Side chains at the interface of a minibinder and an ankyrin repeat protein

The target, an ankyrin repeat-containing protein from Fagaceae: MEEGRQYTMNPDVYRAASIGNSSFFEKLTDPSTLLQLTTEKNTVLHVALQFEKFNIVEELVRLRPSLVHEKNSKGNTPLHVAVRWTGASSTVKLIIQKAKDQRDVEAGGQQLLSMVNEDGDPALQVAVQYDSDDEFEIVRELMKEDPKLAKHVNNAGESALFLAMDRENYKMARYIPSAALDNCSYAGRHGMNILHALVLHTNCCKCCSIQPAS

The starting binder, a 67-residue minibinder: MSRAEQIRLEREIAFDRIRRRGEKLSDRQFRALYEYIMNPGDPEVRESFLDTRAEIRALEEAEEEAA

Co-folded model of the target and the binder:
């Protein structure tokens, strides 16, 4: 092992994260273990989420709170990985809450929900691109925490609304503008004003005017 | 299928085997899958992965018949 190189993740550590072995991390005595990275720069938290092992997320973040802001080789935070999965909505809430706790301690840090990967996508854009049973609940949680996310445009010029329309997810395409109010971008690549008009024709205004008062 | 596409497919198979079998993987089986995920370009590593994949498939078939 060459001096000064970051450790490649130990197979036993990778196994513990990949199978959700909470006992392994509860008994951990060497704090440098959580600094280990895979060849793709995944932390143990990235690995746990990649394998949908939500049961160990709270313990990992308790042991090393900074994990929630770590980016892998593709620029993905743990939140980017988590939003892809069915069953992840409570874990998404947990990660957001833990990130908020850190921001209160370390004023001026970058807001987790606005962090982007190599495609310029925050977690919201990733969530709308994946067809999971929890997609709507996850998007609702993200929009509740920061409606301004709907203004974001990725490296290709794409908003979350455009991505929802591109997937023909019309339930999501109606929801995003209603939740974002004045904070919604309708942008896509050049010429996407046509897509904006198509969204308006598909019911955004009709849904708002028809809803009975509760 | 290009070699890069083959690697991507095989890595997804390795991820899926770890996800689905978890603690049912022996240490040797897990190590073979792990080493392939980390170093898919090494021919010896790939050979071990393919052997492990075949072994796991045979075990799953036997488990299905016993059920």
């Amino acid at each position: 092992m060459e001096e000064g190189r970051q450790y490649t993740m130990n197979p036993d550590v990778y196994r513990a994260a990949s199978i959700g072995n909470s006992s392994f991390f509860e008994k951990l005595t060497d704090p440098s273990t959580l600094l280990q990275l895979t060849t793709e720069k995944n932390t143990v938290l990235h690995v746990a989420l990649q394998f949908e092992k939500f049961n160990i997320v709270e313990e990992l973040v308790r042991l090393r709170p900074s994990l929630v802001h770590e980016k892998n080789s593709k620029g993905n935070t743990p939140l980017h990985v988590a939003v892809r999965w069915t069953g992840a909505s409570s874990t998404v809430k947990l990660i957001i809450q833990k990130a908020k706790d850190q921001r209160d301690v370390e004023a001026g840090g970058q807001q987790l929900l606005s962090m982007v990967n190599e495609d310029g996508d925050p977690a919201l854009q990733v969530a709308v691109q994946y067809d999971s049973d929890d997609e709507f609940e996850i998007v609702r949680e993200l929009m509740k925490e920061d409606p301004k996310l709907a203004k974001h445009v990725n490296n290709a010029g794409e908003s979350a609304l455009f991505l929802a329309m591109d997937r023909e997810n019309y339930k999501m395409a109606r929801y995003i503008p209603s939740a974002a109010l004045d904070n919604c971008s309708y942008a896509g690549r050049h010429g996407m004003n046509i897509l904006h008009a198509l969204v308006l024709h598909t019911n955004c205004c009709k849904c708002c005017s028809i809803q009975p008062a509760s | 299928m290009s070699r890069a596409e083959q690697i991507r497919l095989e890595r997804e198979i390795a991820f899926d085997r770890i996800r689905r079998r978890g603690e049912k993987l022996s240490d040797r089986q897990f190590r073979a899958l792990y080493e392939y995920i980390m170093n898919p370009g090494d021919p010896e590593v790939r050979e071990s992965f393919l052997d492990t994949r075949a072994e796991i498939r045979a075990l799953e078939e036997a488990e299905e018949e016993a059920a």

The site lies toward the target's N-terminus. Its helices contribute P11, D12, Y14, R15, S18, I19, Q50 and F51, and its loops contribute Y7, M9, T38, T39, E40, E52 and K53.

All structures here are predicted, and every verdict on binding is computed from them, not measured. Each trial mutates the binder and compares it with the reference, the best design so far. The first reference is the starting binder, which cannot be placed on the target with confidence.

Trial 1 changes R to G at position 19, in the first helix, and Y to W at position 34, in the second. Neither old residue has reliable contacts. With these mutations, the binder is predicted to grip the target worse. Its placement stays uncertain, so contacts offer no explanation.

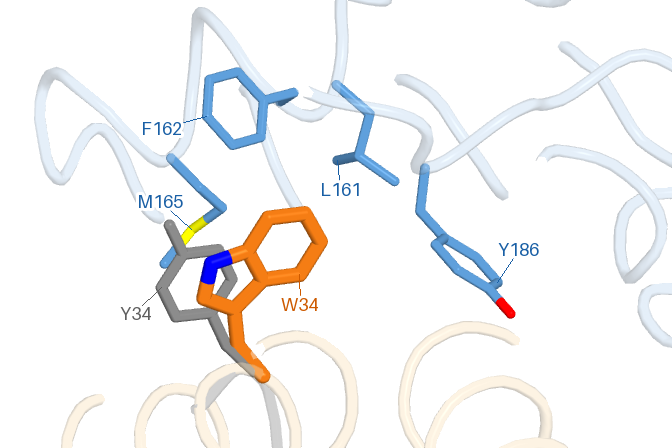
Y to W at binder position 34 near target L161, F162, M165 and Y186, with the old side chain gray, the new one orange and target residues blue. Each close-up shows one of several predicted models, with close polar atoms joined by dashes; the text counts only contacts that most of the models share.

Trial 2 returns to the starting binder and changes R to K at position 19 and S to T at position 26, in the loop after the first helix. The predicted consequence is greatly strengthened binding, and this design becomes the reference. It has a well-defined pose, in which K19 lies against target F51 and E52 and forms a salt bridge with E52, while T26 grazes target R15. Lysine plausibly suits this spot because its hydrocarbon stem can cover a ring while its tip meets an acid. Arginine is positive too, however, so charge alone cannot explain the gain, and neither mutation can be credited separately.

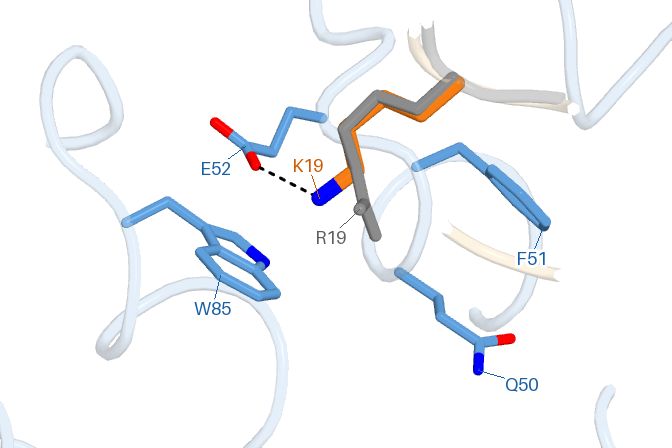
R to K at binder position 19, with target Q50, F51, E52 and W85.

Trial 3 changes R to T at position 31, where the arginine of the second helix rests on target P11. Relative to the reference, the mutation makes the predicted interaction much weaker. The binder no longer has a dependable pose. Threonine is probably too short to cover the proline, and its branched side chain is less at home in a helix.

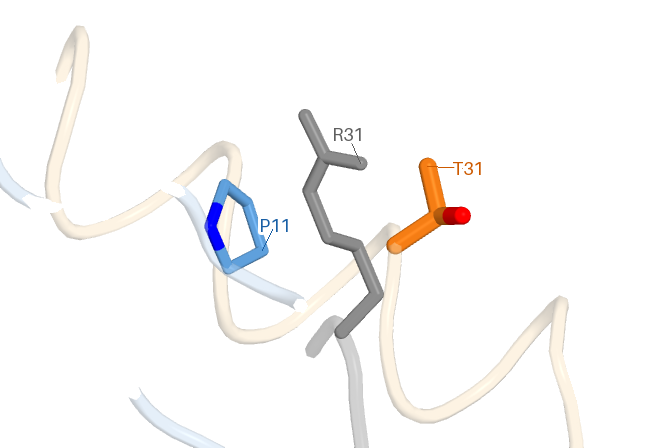
R to T at binder position 31, with target P11.

Trial 4 changes F to M at position 15, D to L at position 27 and F to L at position 30. Binder F15 contacts target Q50 and F51, D27 forms a salt bridge with target R15, and F30 lies against target P11, Y14 and R15. In this variant, predicted recognition of the target is far poorer. No clear pose emerges. Two rings and a charge pair disappear together, and any of these losses could be responsible.

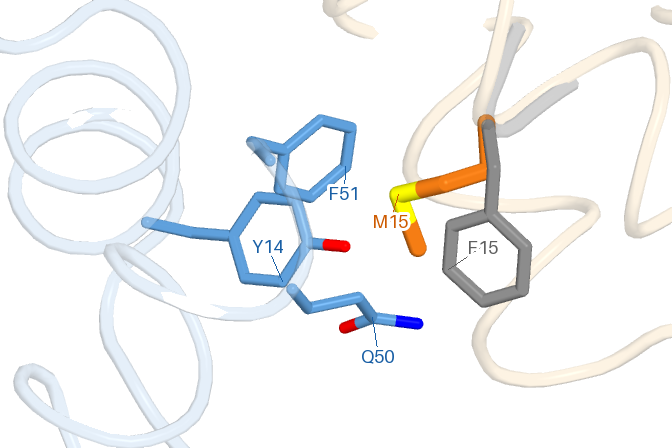
F to M at binder position 15, with target Y14, Q50 and F51.

Trial 5 alters the binder by K to E at position 19 and L to T at position 25. K19 pairs with target E52, and the backbone of L25, in the loop, hydrogen-bonds to target R15. The modelled grip is thereby greatly loosened, and the pose becomes uncertain. An acid facing E52 would replace attraction with repulsion, although the loop mutation may also contribute.

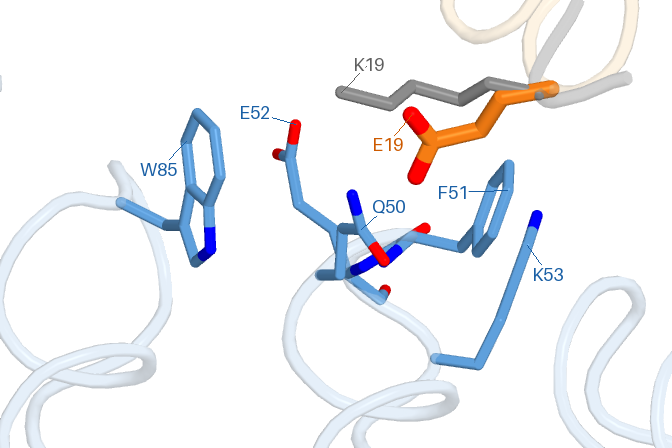
K to E at binder position 19, with target Q50, F51, E52, K53 and W85.

Trial 6 changes R to H at position 31, the residue that rests on target P11. Compared with the reference, the variant's predicted binding is judged far worse. The histidine only brushes the proline. Like threonine, it lacks arginine's reach and dependable positive charge, and either could matter.

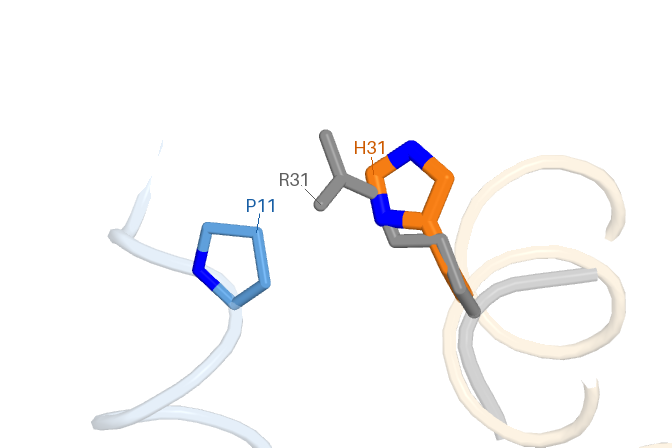
R to H at binder position 31, with target P11.

Trial 7 changes K to S at position 19, E to D at position 23 and Y to F at position 34. K19 contacts target F51 and E52, and E23 touches target I19. Y34 lies against target P11 and Y14 and hydrogen-bonds to the backbone of target M9. With these mutations, the binder is expected to grip the target far worse. It cannot be placed reliably. Serine cannot form the salt bridge, aspartate has less reach, and phenylalanine lacks tyrosine's hydroxyl, but their shares in the loss are unknown.

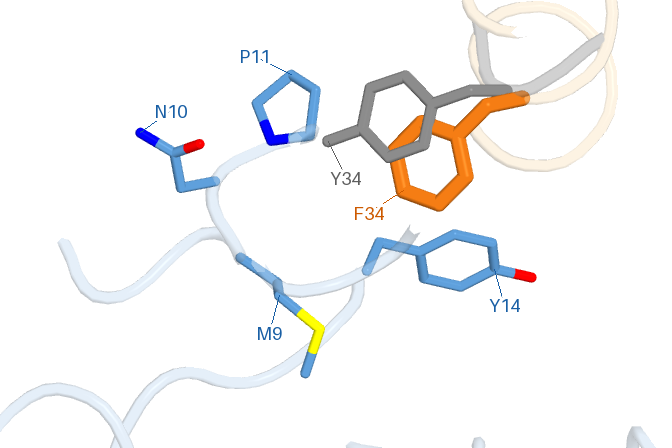
Y to F at binder position 34, with target M9, N10, P11 and Y14.

Trial 8 changes I to R at position 18, where the isoleucine of the first helix sits against target F51. The computed consequence is severely weakened binding, with no settled pose. A compact hydrophobic side chain suits the phenyl ring, whereas a long, charged one is probably hard to accommodate there.

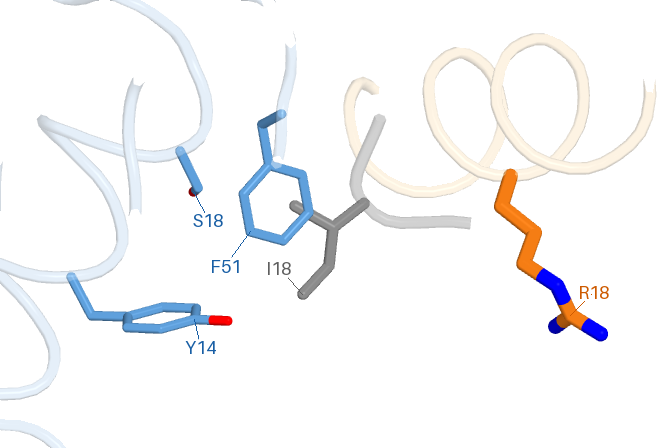
I to R at binder position 18, with target Y14, S18 and F51.

Trial 9 changes M to E at position 38, in the second helix. The methionine touches target Y14, T38 and T39. Relative to the reference, the mutation makes the predicted interaction stronger, and it is carried forward. E38 gives up Y14 but still touches both threonines, and it hydrogen-bonds to the backbone and side chain of T39. The backbone of binder G22 also gains a hydrogen bond to target R15. The likely lesson is that this polar target loop is better served by hydrogen bonds than by hydrophobic contact alone.

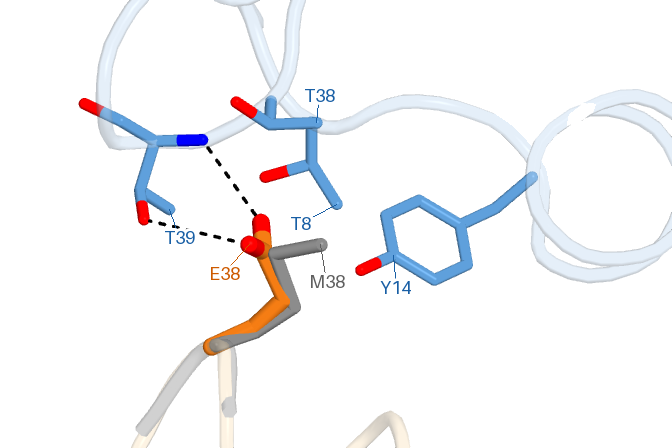
M to E at binder position 38, with target T8, Y14, T38 and T39.

Trial 10 changes K to F at position 19, replacing the lysine that contacts target F51 and pairs with E52. In this variant, modelled recognition of the target is much poorer. The phenylalanine still touches both residues, but the salt bridge is gone, and binder F30 loses contact with target P11. Since this mutation comes alone, it suggests that packing at position 19 cannot replace the charge pair.

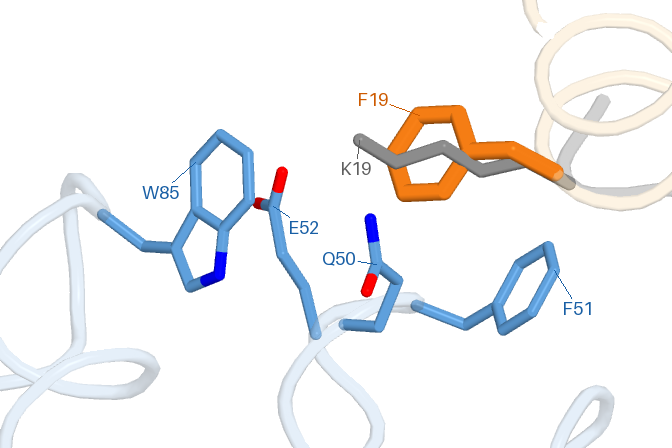
K to F at binder position 19, with target Q50, F51, E52 and W85.

Trial 11 alters the binder by R to F at position 17 and E to Q at position 38. R17, in the first helix, has no lasting target contact, while E38 hydrogen-bonds to target T39. The predicted grip stays about as it was, and the reference stands. F17 also stays clear of the target. Q38 loses contact with target T38 but keeps hydrogen bonds to the backbone and side chain of T39, which suggests that these bonds matter more than the negative charge.

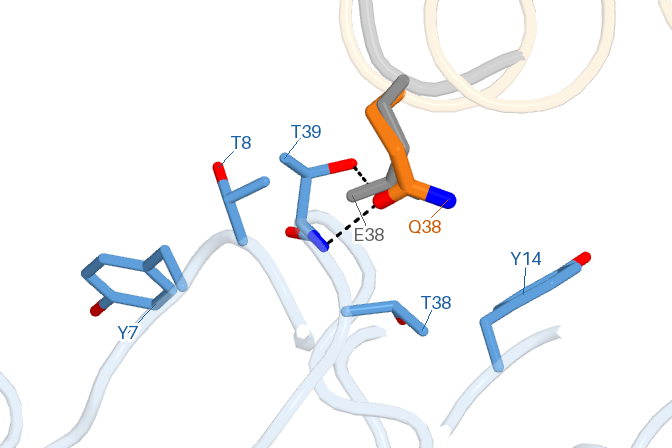
E to Q at binder position 38, with target Y7, T8, Y14, T38 and T39.

Trial 12 changes E to Y at position 35, in the second helix, along with V to I at position 45 and S to T at position 48, in the third. None of the old residues touches the target consistently. Against the reference, the variant's computed binding is judged far worse. Y35 reaches target P11, I45 and T48 make no steady contact, and the pose shifts. The contacts do not explain the loss.

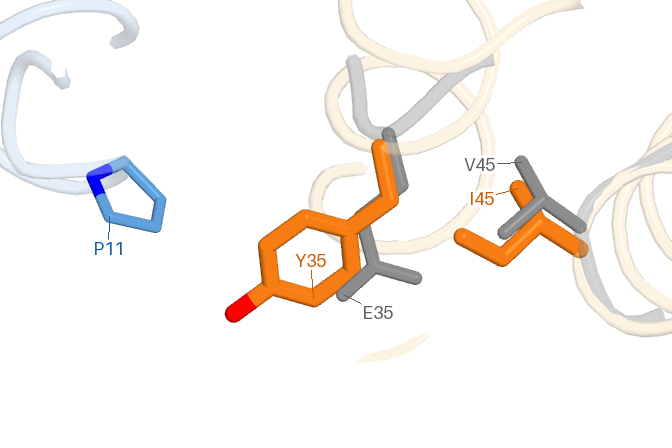
E to Y at binder position 35 and V to I at position 45, with target P11.

Trial 13 changes R to P at position 11 and R to F at position 31. Binder R11 forms a salt bridge with target E40, and R31 covers target P11. With these mutations, the binder is predicted to grip the target far worse. Its pose is no longer well defined. Proline removes the charge pair and may distort the first helix, so the effect of the ring at position 31 cannot be read separately.

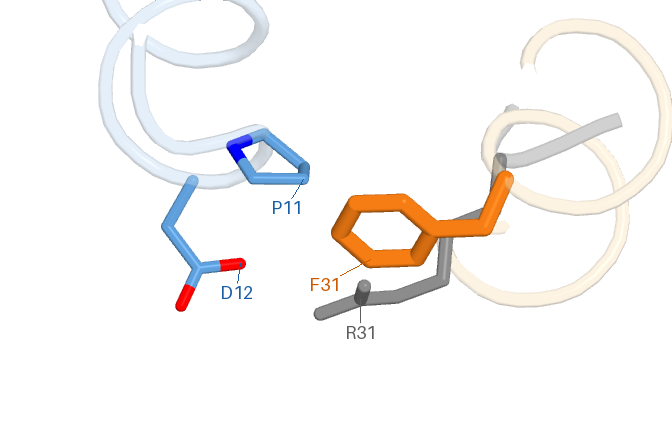
R to F at binder position 31, with target P11 and D12.

Trial 14 changes K to Y at position 19, D to E at position 27 and E to H at position 38. The old residues engage target E52, R15 and T39, respectively. The expected consequence is greatly weakened binding, without a trustworthy pose. Losing the lysine's salt bridge could be enough, judging by trial 10, but the other mutations may add to the cost.

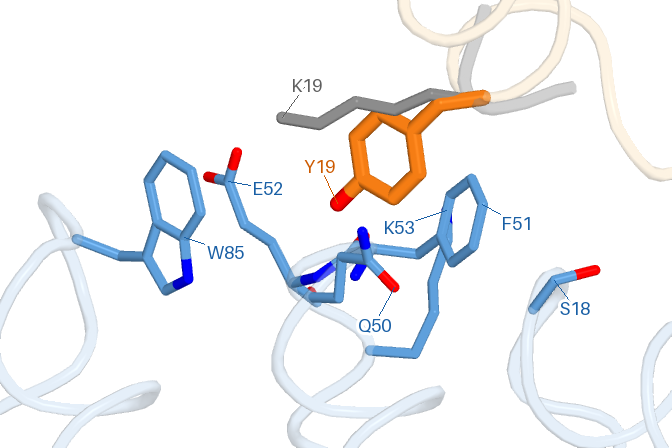
K to Y at binder position 19, with target S18, Q50, F51, E52, K53 and W85.

Trial 15 changes only F to L at position 30, where the ring lies against target P11, Y14 and R15. Relative to the reference, this makes the modelled interaction much weaker. No reliable pose remains. Leucine is hydrophobic too, so the site probably needs the ring's broad, flat surface. This mutation might by itself account for trial 4.

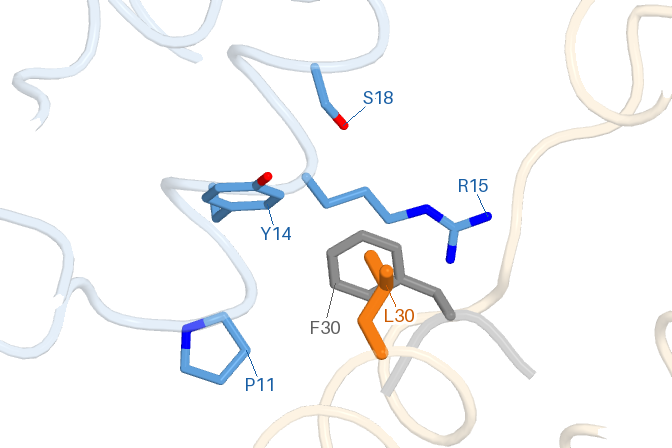
F to L at binder position 30, with target P11, Y14, R15 and S18.

Trial 16 changes R to F at position 17, E to Y at position 35 and, in the third helix, D to E at position 51. None of the old residues has a steady target contact. In this variant, predicted recognition of the target is better, and all three mutations enter the reference. Y35 lies against target Y7 and P11, while F17 and E51 stay off the target. Binder D27 loses its salt bridge with target R15 and sits near the like-charged target D12, yet the design improves. The added aromatic packing is a plausible cause, but it is not isolated, and Y35 also appears in the much poorer design of trial 12, where it does not reach Y7.

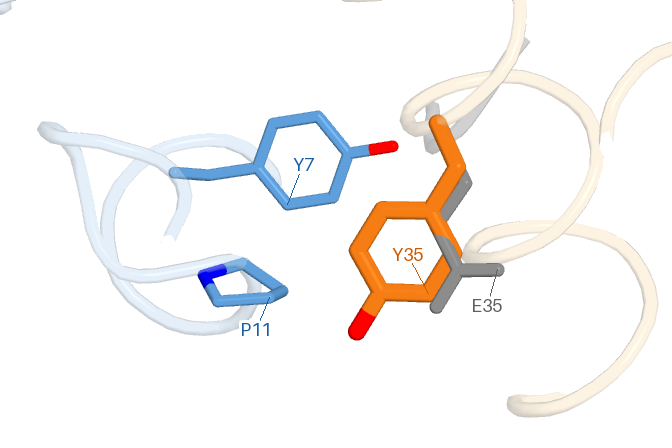
E to Y at binder position 35, with target Y7 and P11.

Trial 17 alters the binder by T to Y at position 26 and V to I at position 45. T26 grazes target R15, and V45 has no regular contact. The computed grip is essentially kept as it was, and the reference is unchanged. Y26 likewise only grazes R15, and I45 gains no contact, so both positions seem peripheral. Tolerance of I45 here hints that trial 12 suffers from T48 or from its particular combination of mutations.

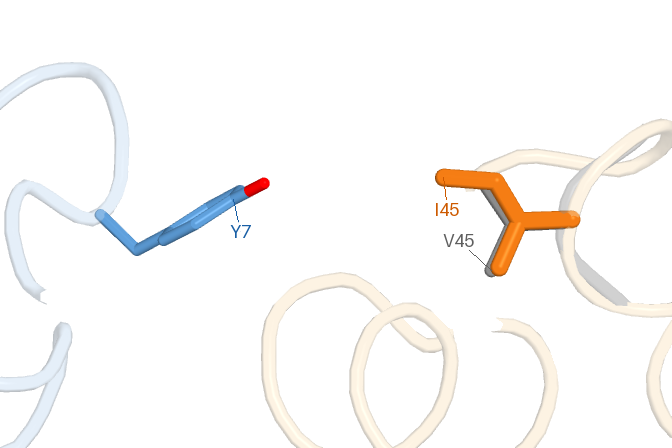
V to I at binder position 45, with target Y7.

Trial 18 changes L to I at position 59, a third-helix residue with no steady target contact. Set against the reference, the variant's predicted binding is judged equivalent, and the mutation is not kept. Isoleucine makes no steady contact either, as expected for a conservative swap away from the interface.

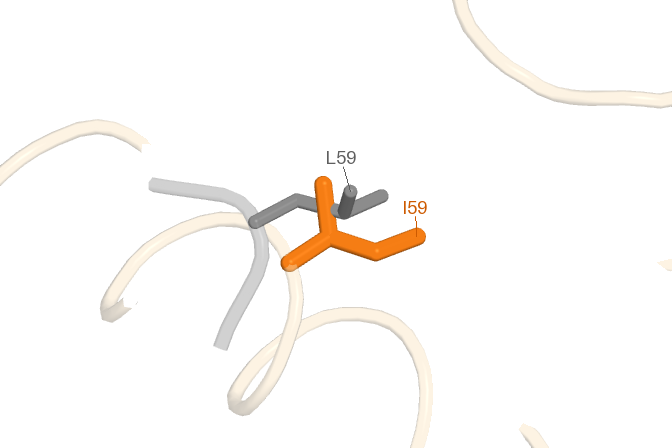
L to I at binder position 59, with no target residue close enough to be drawn.

The best design overall is that of trial 16, predicted to bind far better than the start, with a confidently modelled interface. It carries K19 and T26 from trial 2, E38 from trial 9, and F17, Y35 and E51 from trial 16.

Its sequence is: MSRAEQIRLEREIAFDFIKRRGEKLTDRQFRALYYYIENPGDPEVRESFLETRAEIRALEEAEEEAA

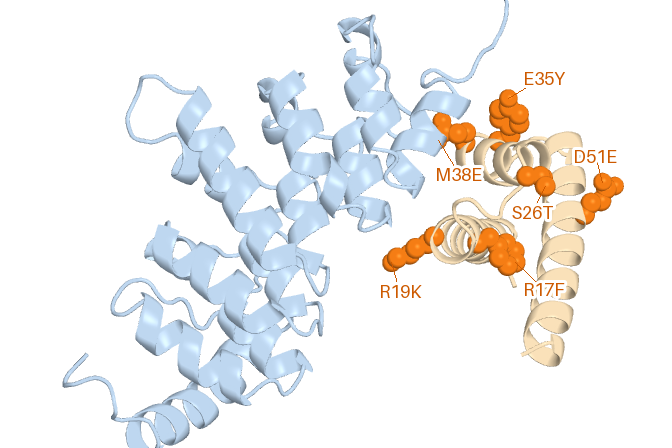
The whole final complex, with the target pale blue, the binder pale orange and the side chains that differ from the start as orange spheres.

The predictions favor a binder that meets this target with its first two helices and the loop between them. On the first helix, they favor a compact hydrophobic residue at position 18 against target F51, and lysine at position 19 to cover F51 and pair with E52. Binder F15 adds packing on target Q50 and F51, and binder R11 pairs with target E40, though neither is tested alone. In the loop, the backbone of L25 holds target R15.

On the second helix, the predictions favor an aromatic ring at position 30 against target Y14 and R15. They favor arginine at position 31, which in the final model covers target P11 and forms a salt bridge with D12. Tyrosines at positions 34 and 35 pack on target Y7 and P11, with Y34 also touching Y14 and bonding to the M9 backbone, although their individual worth is less certain. Position 38 does best with glutamate or glutamine, hydrogen-bonded to target T39.

The predictions disfavor arginine at position 18, loss of the lysine at position 19, leucine at position 30 and shorter side chains at position 31. Positions 17, 26, 45 and 59 appear more tolerant, but mutations at positions with no steady contact can still accompany a shifted pose and much weaker predicted binding.